User: The target is alkaline shock family protein YloU.

Target sequence: MTDSKHAPERPVPTSVLHDIRYADSVARAARSVPGVVRLQPGVVGLLRQFAAQAWERTTGTQAPDTAGVDVHLTADGHARVDVRIVVDINHQAAEVGAAVHHAATQAITDRPVTARVHIVDIDLEPIPARPPT

Starting binder: MSLREQRRRAKAQFRAAWKPVRRALRERFPGGDYSDENGDRVIEAFLRRLFGEDDDEDDDPWVIEELSPRQLYQLFLFFFLQMEEEAEARRAA

Computed backbone of the complex, before any changes:
């Protein structure tokens, strides 16, 4: 219908946009698990910064917040997913980890998922007045 | 890594951290009861809070990463304060 009036120097590969969409779905699911205080990225990667800029150039929209989630599509069509979470001290870390794994596996429905969850910190806030959502 | 293996690794990490953490706690909060028995009680409370009562030999698709010395100090302090609050409540009852 309408053509793009921009002339990008290098188009973003379709696989990068799919990875971002998958990571967004996983991140939303993981944040919803009771006991997850936040998702926490490891060392900030240049590829993540590049992918966010490419998403914004290609779609005209702000890149979704996928910090703490990495998705890699393998040659055989699997989605390999790594999720990094901080767990509330008032929740059993093992239960939260299992729930996040289940949520991440359910968040991608159109291909097989192999997910790994990394509990990178325990949040020690005193019994907080922080509202649940 | 299985839940049993993760618990074993965490226990070893906490036990290795106990003596330097105890020294720091004594310097900062000299009135506490930092006996080895209380250190062991705190470590077991950590393990229960993190892993519950179950031992599972099946591999799990999640892992608890190695905690930093600062995180370990804060965890020990948190549980020592919790033990003190529980002891205070018991005396008031």
């Amino acid at each position: 219908m309408t053509d793009s009036k921009h002339a990008p120097e290098r188009p973003v590969p379709t696989s990068v946009l799919h990875d971002i969409r998958y990571a967004d779905s996983v991140a939303r699911a993981a944040r919803s698990v009771p006991g997850v205080v936040r998702l926490q990225p490891g060392v900030v990667g240049l590829l993540r910064q590049f992918a966010a800029q490419a998403w914004e150039r290609t779609t005209g929209t702000q890149a979704p917040d996928t910090a703490g989630v990495d998705v890699h599509l393998t040659a055989d069509g699997h989605a390999r997913v790594d999720v990094r979470i901080v767990v509330d001290i008032n929740h059993q870390a093992a239960e939260v980890g299992a729930a996040v794994h289940h949520a991440a596996t359910q968040a991608i429905t159109d291909r097989p998922v192999t997910a790994r969850v990394h509990i990178v910190d325990i949040d020690l806030e005193p019994i907080p007045a922080r509202p649940p959502t | 890594m299985s839940l049993r293996e993760q618990r074993r690794r965490a226990k070893a990490q906490f036990r290795a951290a106990w003596k330097p953490v105890r020294r720091a706690l004594r310097e900062r909060f000299p009135g506490g009861d930092y006996s080895d028995e209380n250190g062991d009680r705190v470590i077991e409370a950590f393990l229960r809070r993190l892993f519950g009562e179950d031992d599972d030999e099946d591999d799990d698709p999640w892992v608890i990463e190695e905690l930093s010395p600062r995180q370990l100090y804060q965890l020990f302090l948190f549980f020592f304060l919790q033990m003190e609050e529980e002891a205070e409540a018991r005396r008031a009852a």

Every structure and binding outcome here is a computed prediction, with nothing measured.

Real talk, is L3F+L50R+G52S in the binder bad news for predicted binding?

Reply: Yes, predicted binding suffers badly. In the starting design, binder L50 on helix 2 packs against target I122 and makes backbone hydrogen bonds with A93 and A94. Binder G52 bonds through its backbone to target Q92, while binder L3 only grazes target A94. The mutant cannot be placed reliably. A charge beside nonpolar I122 is a plausible cause, but the edits are not separated. The starting design remains the reference.

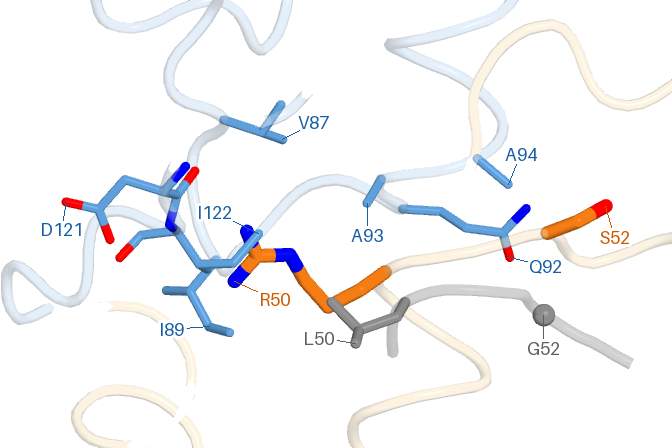
L50R+G52S overlaid on the earlier pose near target Q92, A93, A94 and I122, with old side chains gray, new ones orange and target residues blue. Here and below, any dashes link polar atoms that lie close in one sampled model; some don't hold up in repeat predictions, and the text doesn't count them.

User: R49K+G52K+E65G would be expected to impair recognition of the target. True?

Reply: True, predicted recognition is severely impaired, so the reference stays. Binder R49 rests against target I89 and hydrogen-bonds to its backbone. Binder E65 bonds to target H118 and the I119 backbone, and also touches V120. Glycine would remove that side chain and may loosen the loop, but with no dependable pose, either lysine could also be responsible.

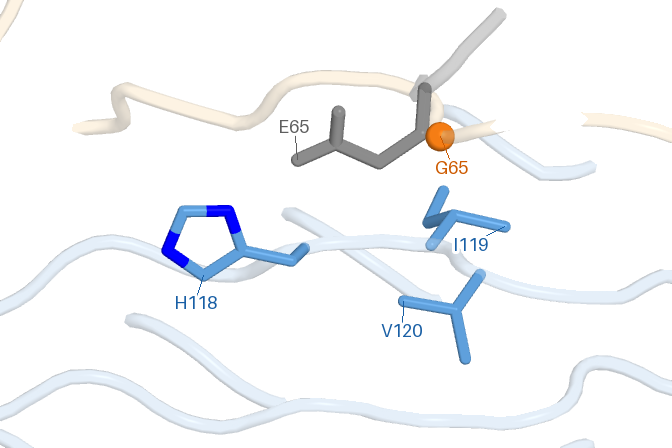
E65G beside target H118, I119 and V120.

User: Categorise the prediction for L50V+V63D+F79W: affinity-enhancing, affinity-reducing, or affinity-neutral.

Reply: Strongly affinity-reducing in the prediction. Binder V63 lies in a strand, pairing its backbone with target V117 and I119 and leaning on H118. Binder F79, on helix 3, touches target I89. Aspartate suits strands poorly, valine at 50 may fall short of target I122, and tryptophan may crowd I89. Any of these could explain why no clear binding mode emerges. None is kept.

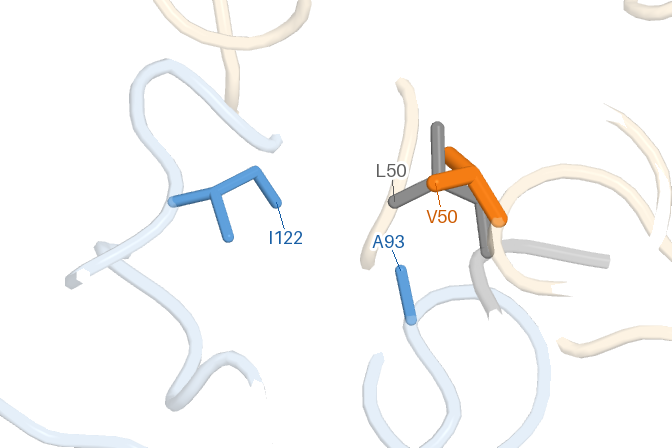
L50V overlaid on the earlier pose beside target A93 and I122.

User: Is modelled binding better after L50R+F51A+E65S, or not?

Reply: Not. It's predicted to be much worse, and the reference holds. Arginine again replaces the leucine facing target I122, serine may be too short to reach target H118, and binder F51 loses a ring near target Q92 and A94. The mutant's placement is uncertain, so these are only suspects.

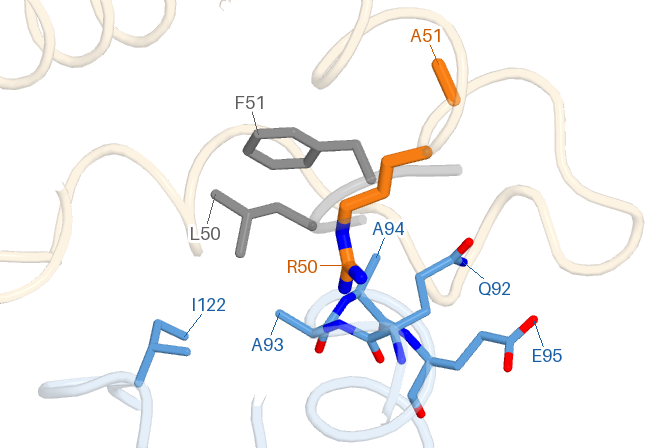
L50R+F51A overlaid on the earlier pose near target Q92, A93, A94 and I122.

User: Real talk, is L50K alone bad news in the prediction?

Reply: Yes, expected binding drops sharply, with no trustworthy pose, and the edit is dropped. Lysine could in principle make the same backbone bonds to target A93 and A94, so the likely problem is its charged side chain replacing leucine against target I122.

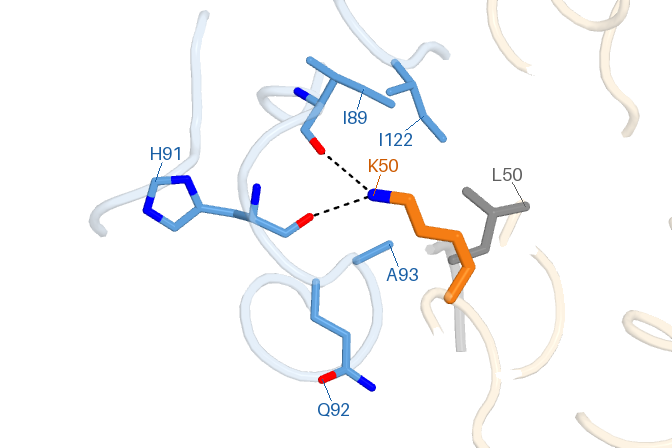
L50K near target I89, Q92, A93 and I122.

User: P61W would impair predicted recognition. True?

Reply: True, modelled recognition is impaired, though less drastically. Binder P61, just before the strand, sits against target H101 and shares a backbone hydrogen bond with V117. The mutant has no reliable placement. Tryptophan may be too bulky, or proline's rigidity may help align the strand. The reference is unchanged.

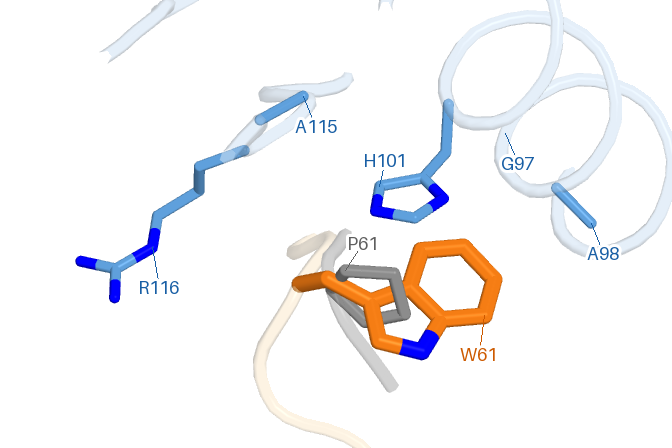
P61W near target G97, A98, H101 and R116.

User: How would you categorise the expected effect of L67F on affinity?

Reply: Affinity-enhancing, as modelled. Binder L67, in a loop, has no consistent target contact, whereas F67 reaches target I122. Binder Q71 also gains a hydrogen bond to the backbone of target V120. The larger ring appears to cover nonpolar surface that leucine misses. This mutant becomes the reference.

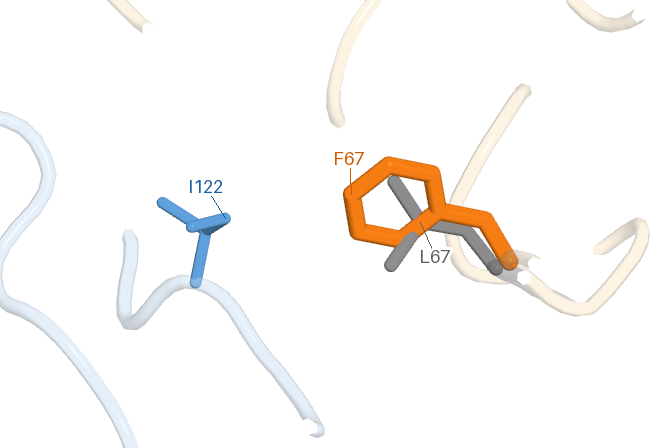
L67F beside target I122.

User: Is predicted binding better after F67A+L75F, or not?

Reply: Not. It's computed to be far worse, and the pose becomes uncertain. In the reference, binder F67 and L75 both touch target I122. Alanine removes one ring, and a ring at 75 evidently does not compensate and may crowd the site. The reference keeps F67 and L75.

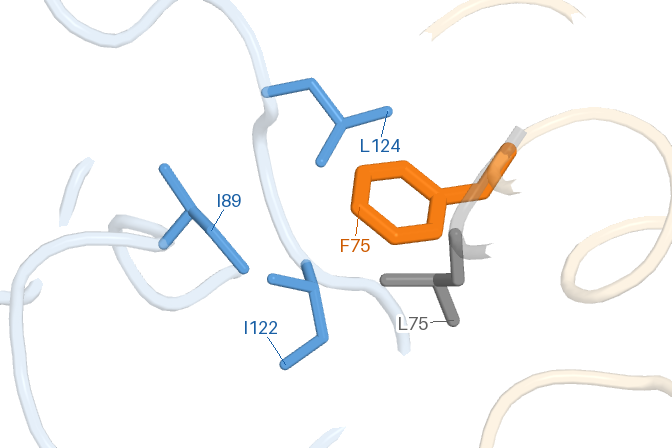
L75F overlaid on the earlier pose near target I89, I122 and L124.

User: Frankly, is F51N+W62T bad news for modelled binding?

Reply: Yes, predicted binding suffers greatly, so neither edit is kept. Binder W62 extends from the strand across target A94, G97, V117 and I119. Threonine could hardly cover that broad nonpolar patch, making it the likelier cause. However, the mutant lacks a convincing pose, and asparagine at lightly contacting position 51 may contribute.

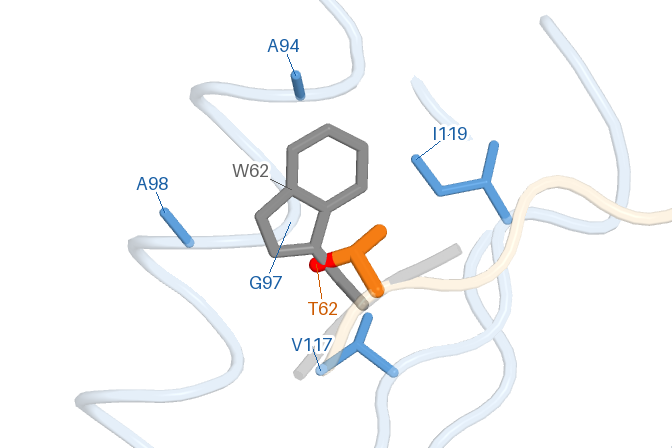
W62T among target A94, G97, V117 and I119.

User: F78Y would be expected to impair recognition. True?

Reply: Not true; predicted recognition stays about steady. On binder helix 3, either ring lies against target I89 and L124, and the added hydroxyl makes no hydrogen bond to the target in this mutant. The reference keeps F78.

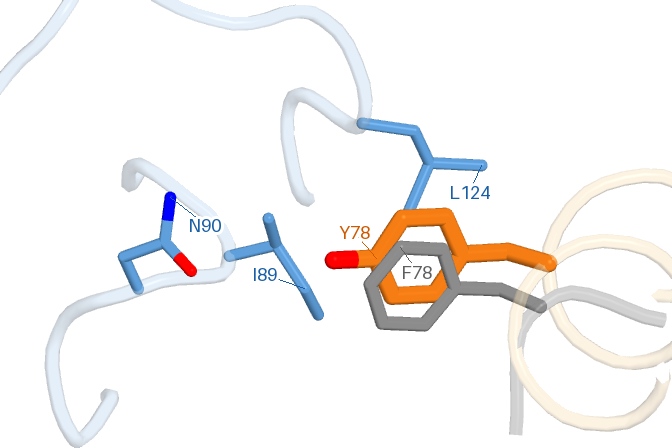
F78Y beside target I89, N90 and L124.

User: Categorise G32F: is it predicted to enhance affinity, reduce it, or neither?

Reply: Roughly affinity-neutral in the prediction. Neither glycine nor phenylalanine makes a lasting target contact from this binder loop, so the ring seems to have nothing to engage. The edit is not carried forward.

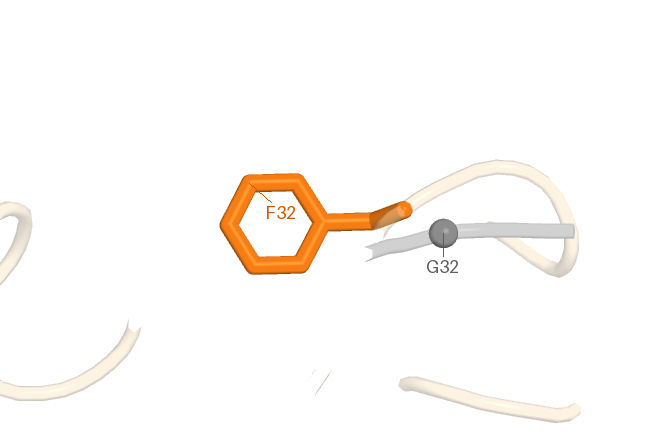
G32F, with no target residue close enough to draw.

User: Is computed binding better after F51L+L75I, or not?

Reply: Better, yes, by prediction, and this becomes the reference. Binder L51 skims target Q92 and A94 much as F51 does, while position 75 shifts its contact from target I122 to L124. Binder F46 and R49 gain packing against target I89, although R49 loses its hydrogen bond there, and binder F78 reaches target E125. The helices may settle differently, but neither edit can be credited alone.

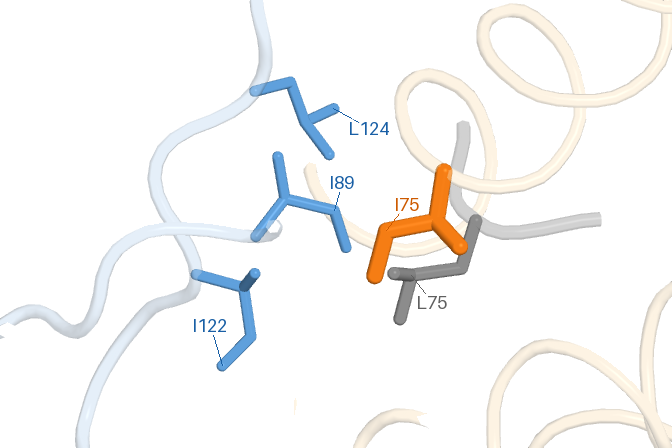
L75I near target I89, I122 and L124.

User: Real talk, is F46W+I64F bad news for expected binding?

Reply: Yes, modelled binding falls steeply, and the reference stands. Binder F46 fits against target I89 and I122, and binder I64 against target I119. Both replacements are hydrophobic but larger, and no reliable pose results. Overfilling one or both sites is a reasonable guess.

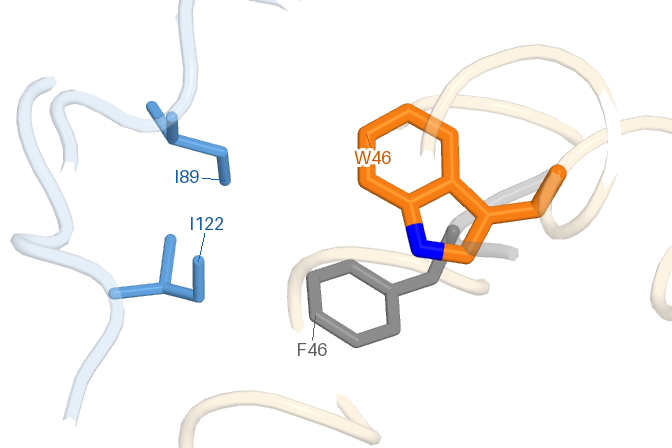
F46W beside target I89 and I122.

User: A17I+L51F+L77E would impair modelled recognition. True?

Reply: True, predicted recognition is greatly impaired, so the reference stays. Binder positions 17 and 77 have no stable target contact before or after, and 51 still only brushes target Q92 and A94. Binder F78 loses its contact with target E125, but that hardly explains so large a drop.

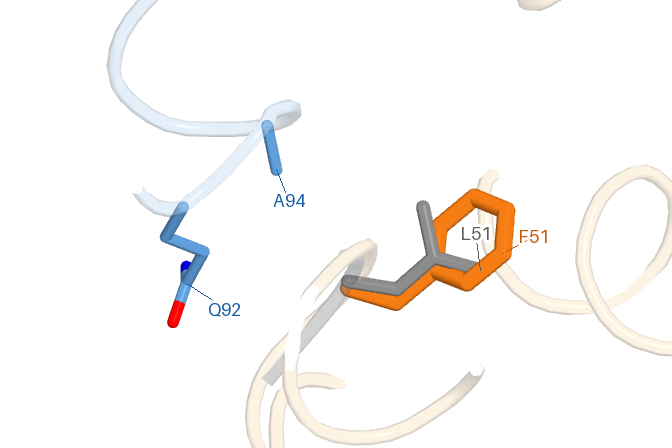
L51F near target Q92 and A94.

User: Categorise E66P+L77E+F78Y by predicted affinity.

Reply: Affinity-enhancing, as computed, and it becomes the reference. Binder Y78 keeps the ring's contacts with target I89, L124 and E125, adds I127, and hydrogen-bonds to E125. Binder positions 66 and 77 still make no steady contact, though proline may stiffen its loop. Since F78Y alone is neutral in an earlier reference, its new contacts may depend on the surrounding edits. L77E is evidently tolerable in this combination.

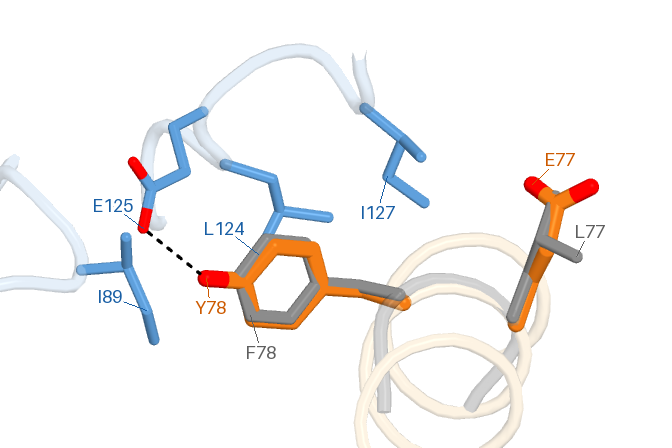
F78Y+L77E with target I89, L124, E125 and I127.

User: Is expected binding better after G32F+E53D+Q74R, or not?

Reply: Not better; essentially unchanged in the prediction. Binder loop positions 32 and 53 have no regular target partner either way, and R74, like Q74, only grazes target L124. Binder F79 loses its packing against target I89 at no clear net cost. The reference is retained.

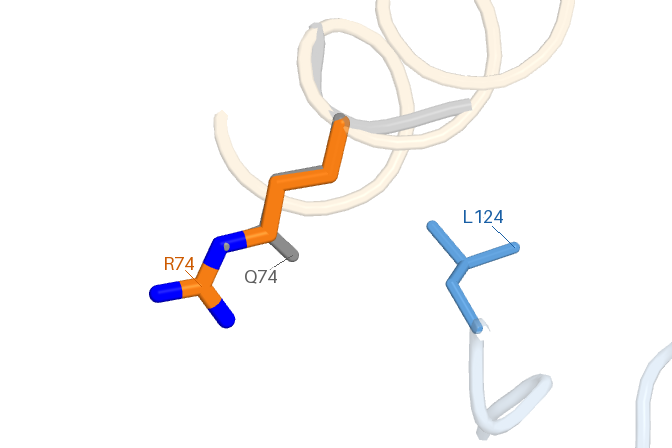
Q74R near target L124.

User: Honestly, is F67R bad news for predicted binding?

Reply: Yes, computed binding suffers heavily, so F67 stays. Arginine trades the ring's packing against target I122 for a salt bridge with D121 and a hydrogen bond to the V120 backbone. Binder E65 gains contact with target I119, but binder Y78 loses its bond to target E125, and binder Y78 and L81 both lose target I127. The new polar contacts apparently cannot repay those losses.

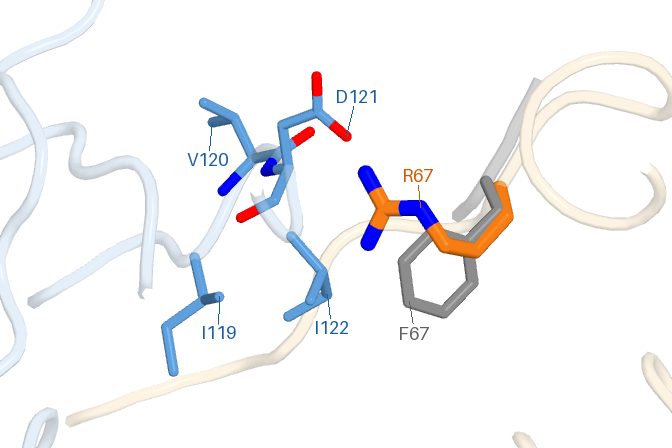
F67R near target V120, D121 and I122.

User: Which design comes out best, and what does this target want?

Reply: The best carries F51L+E66P+L67F+L75I+L77E+F78Y. It is predicted to bind far better than the start, with a confidently modelled interface.

Its sequence: MSLREQRRRAKAQFRAAWKPVRRALRERFPGGDYSDENGDRVIEAFLRRLLGEDDDEDDDPWVIEPFSPRQLYQIFEYFFLQMEEEAEARRAA

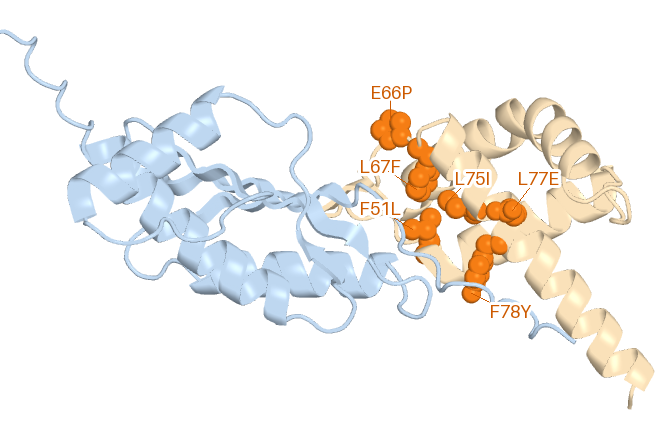
The whole final complex, with the target pale blue, the binder pale orange and side chains that differ from the start as orange spheres.

The predictions favor a binder segment from P61 to E65 that pairs its backbone with target V117 and I119. Within it, proline meets target H101, the large W62 ring covers the patch around target A94 and G97, V63 and I64 supply branched nonpolar side chains, and E65 bonds to target H118.

They also favor well-fitted hydrophobic groups around target I89 and I122, from binder F46, L50, F67 and F79. Alongside these, polar binder Q71 bonds to target V120 and D121, and binder Y78 offers a ring and hydroxyl to target L124, E125 and I127.

The clearest things to avoid, each supported by a single edit, are positive charge at binder 50 or 67 and tryptophan at 61. Combined edits also caution, less directly, against shrinking W62 or E65, putting aspartate at 63, and enlarging 46, 64 or 75.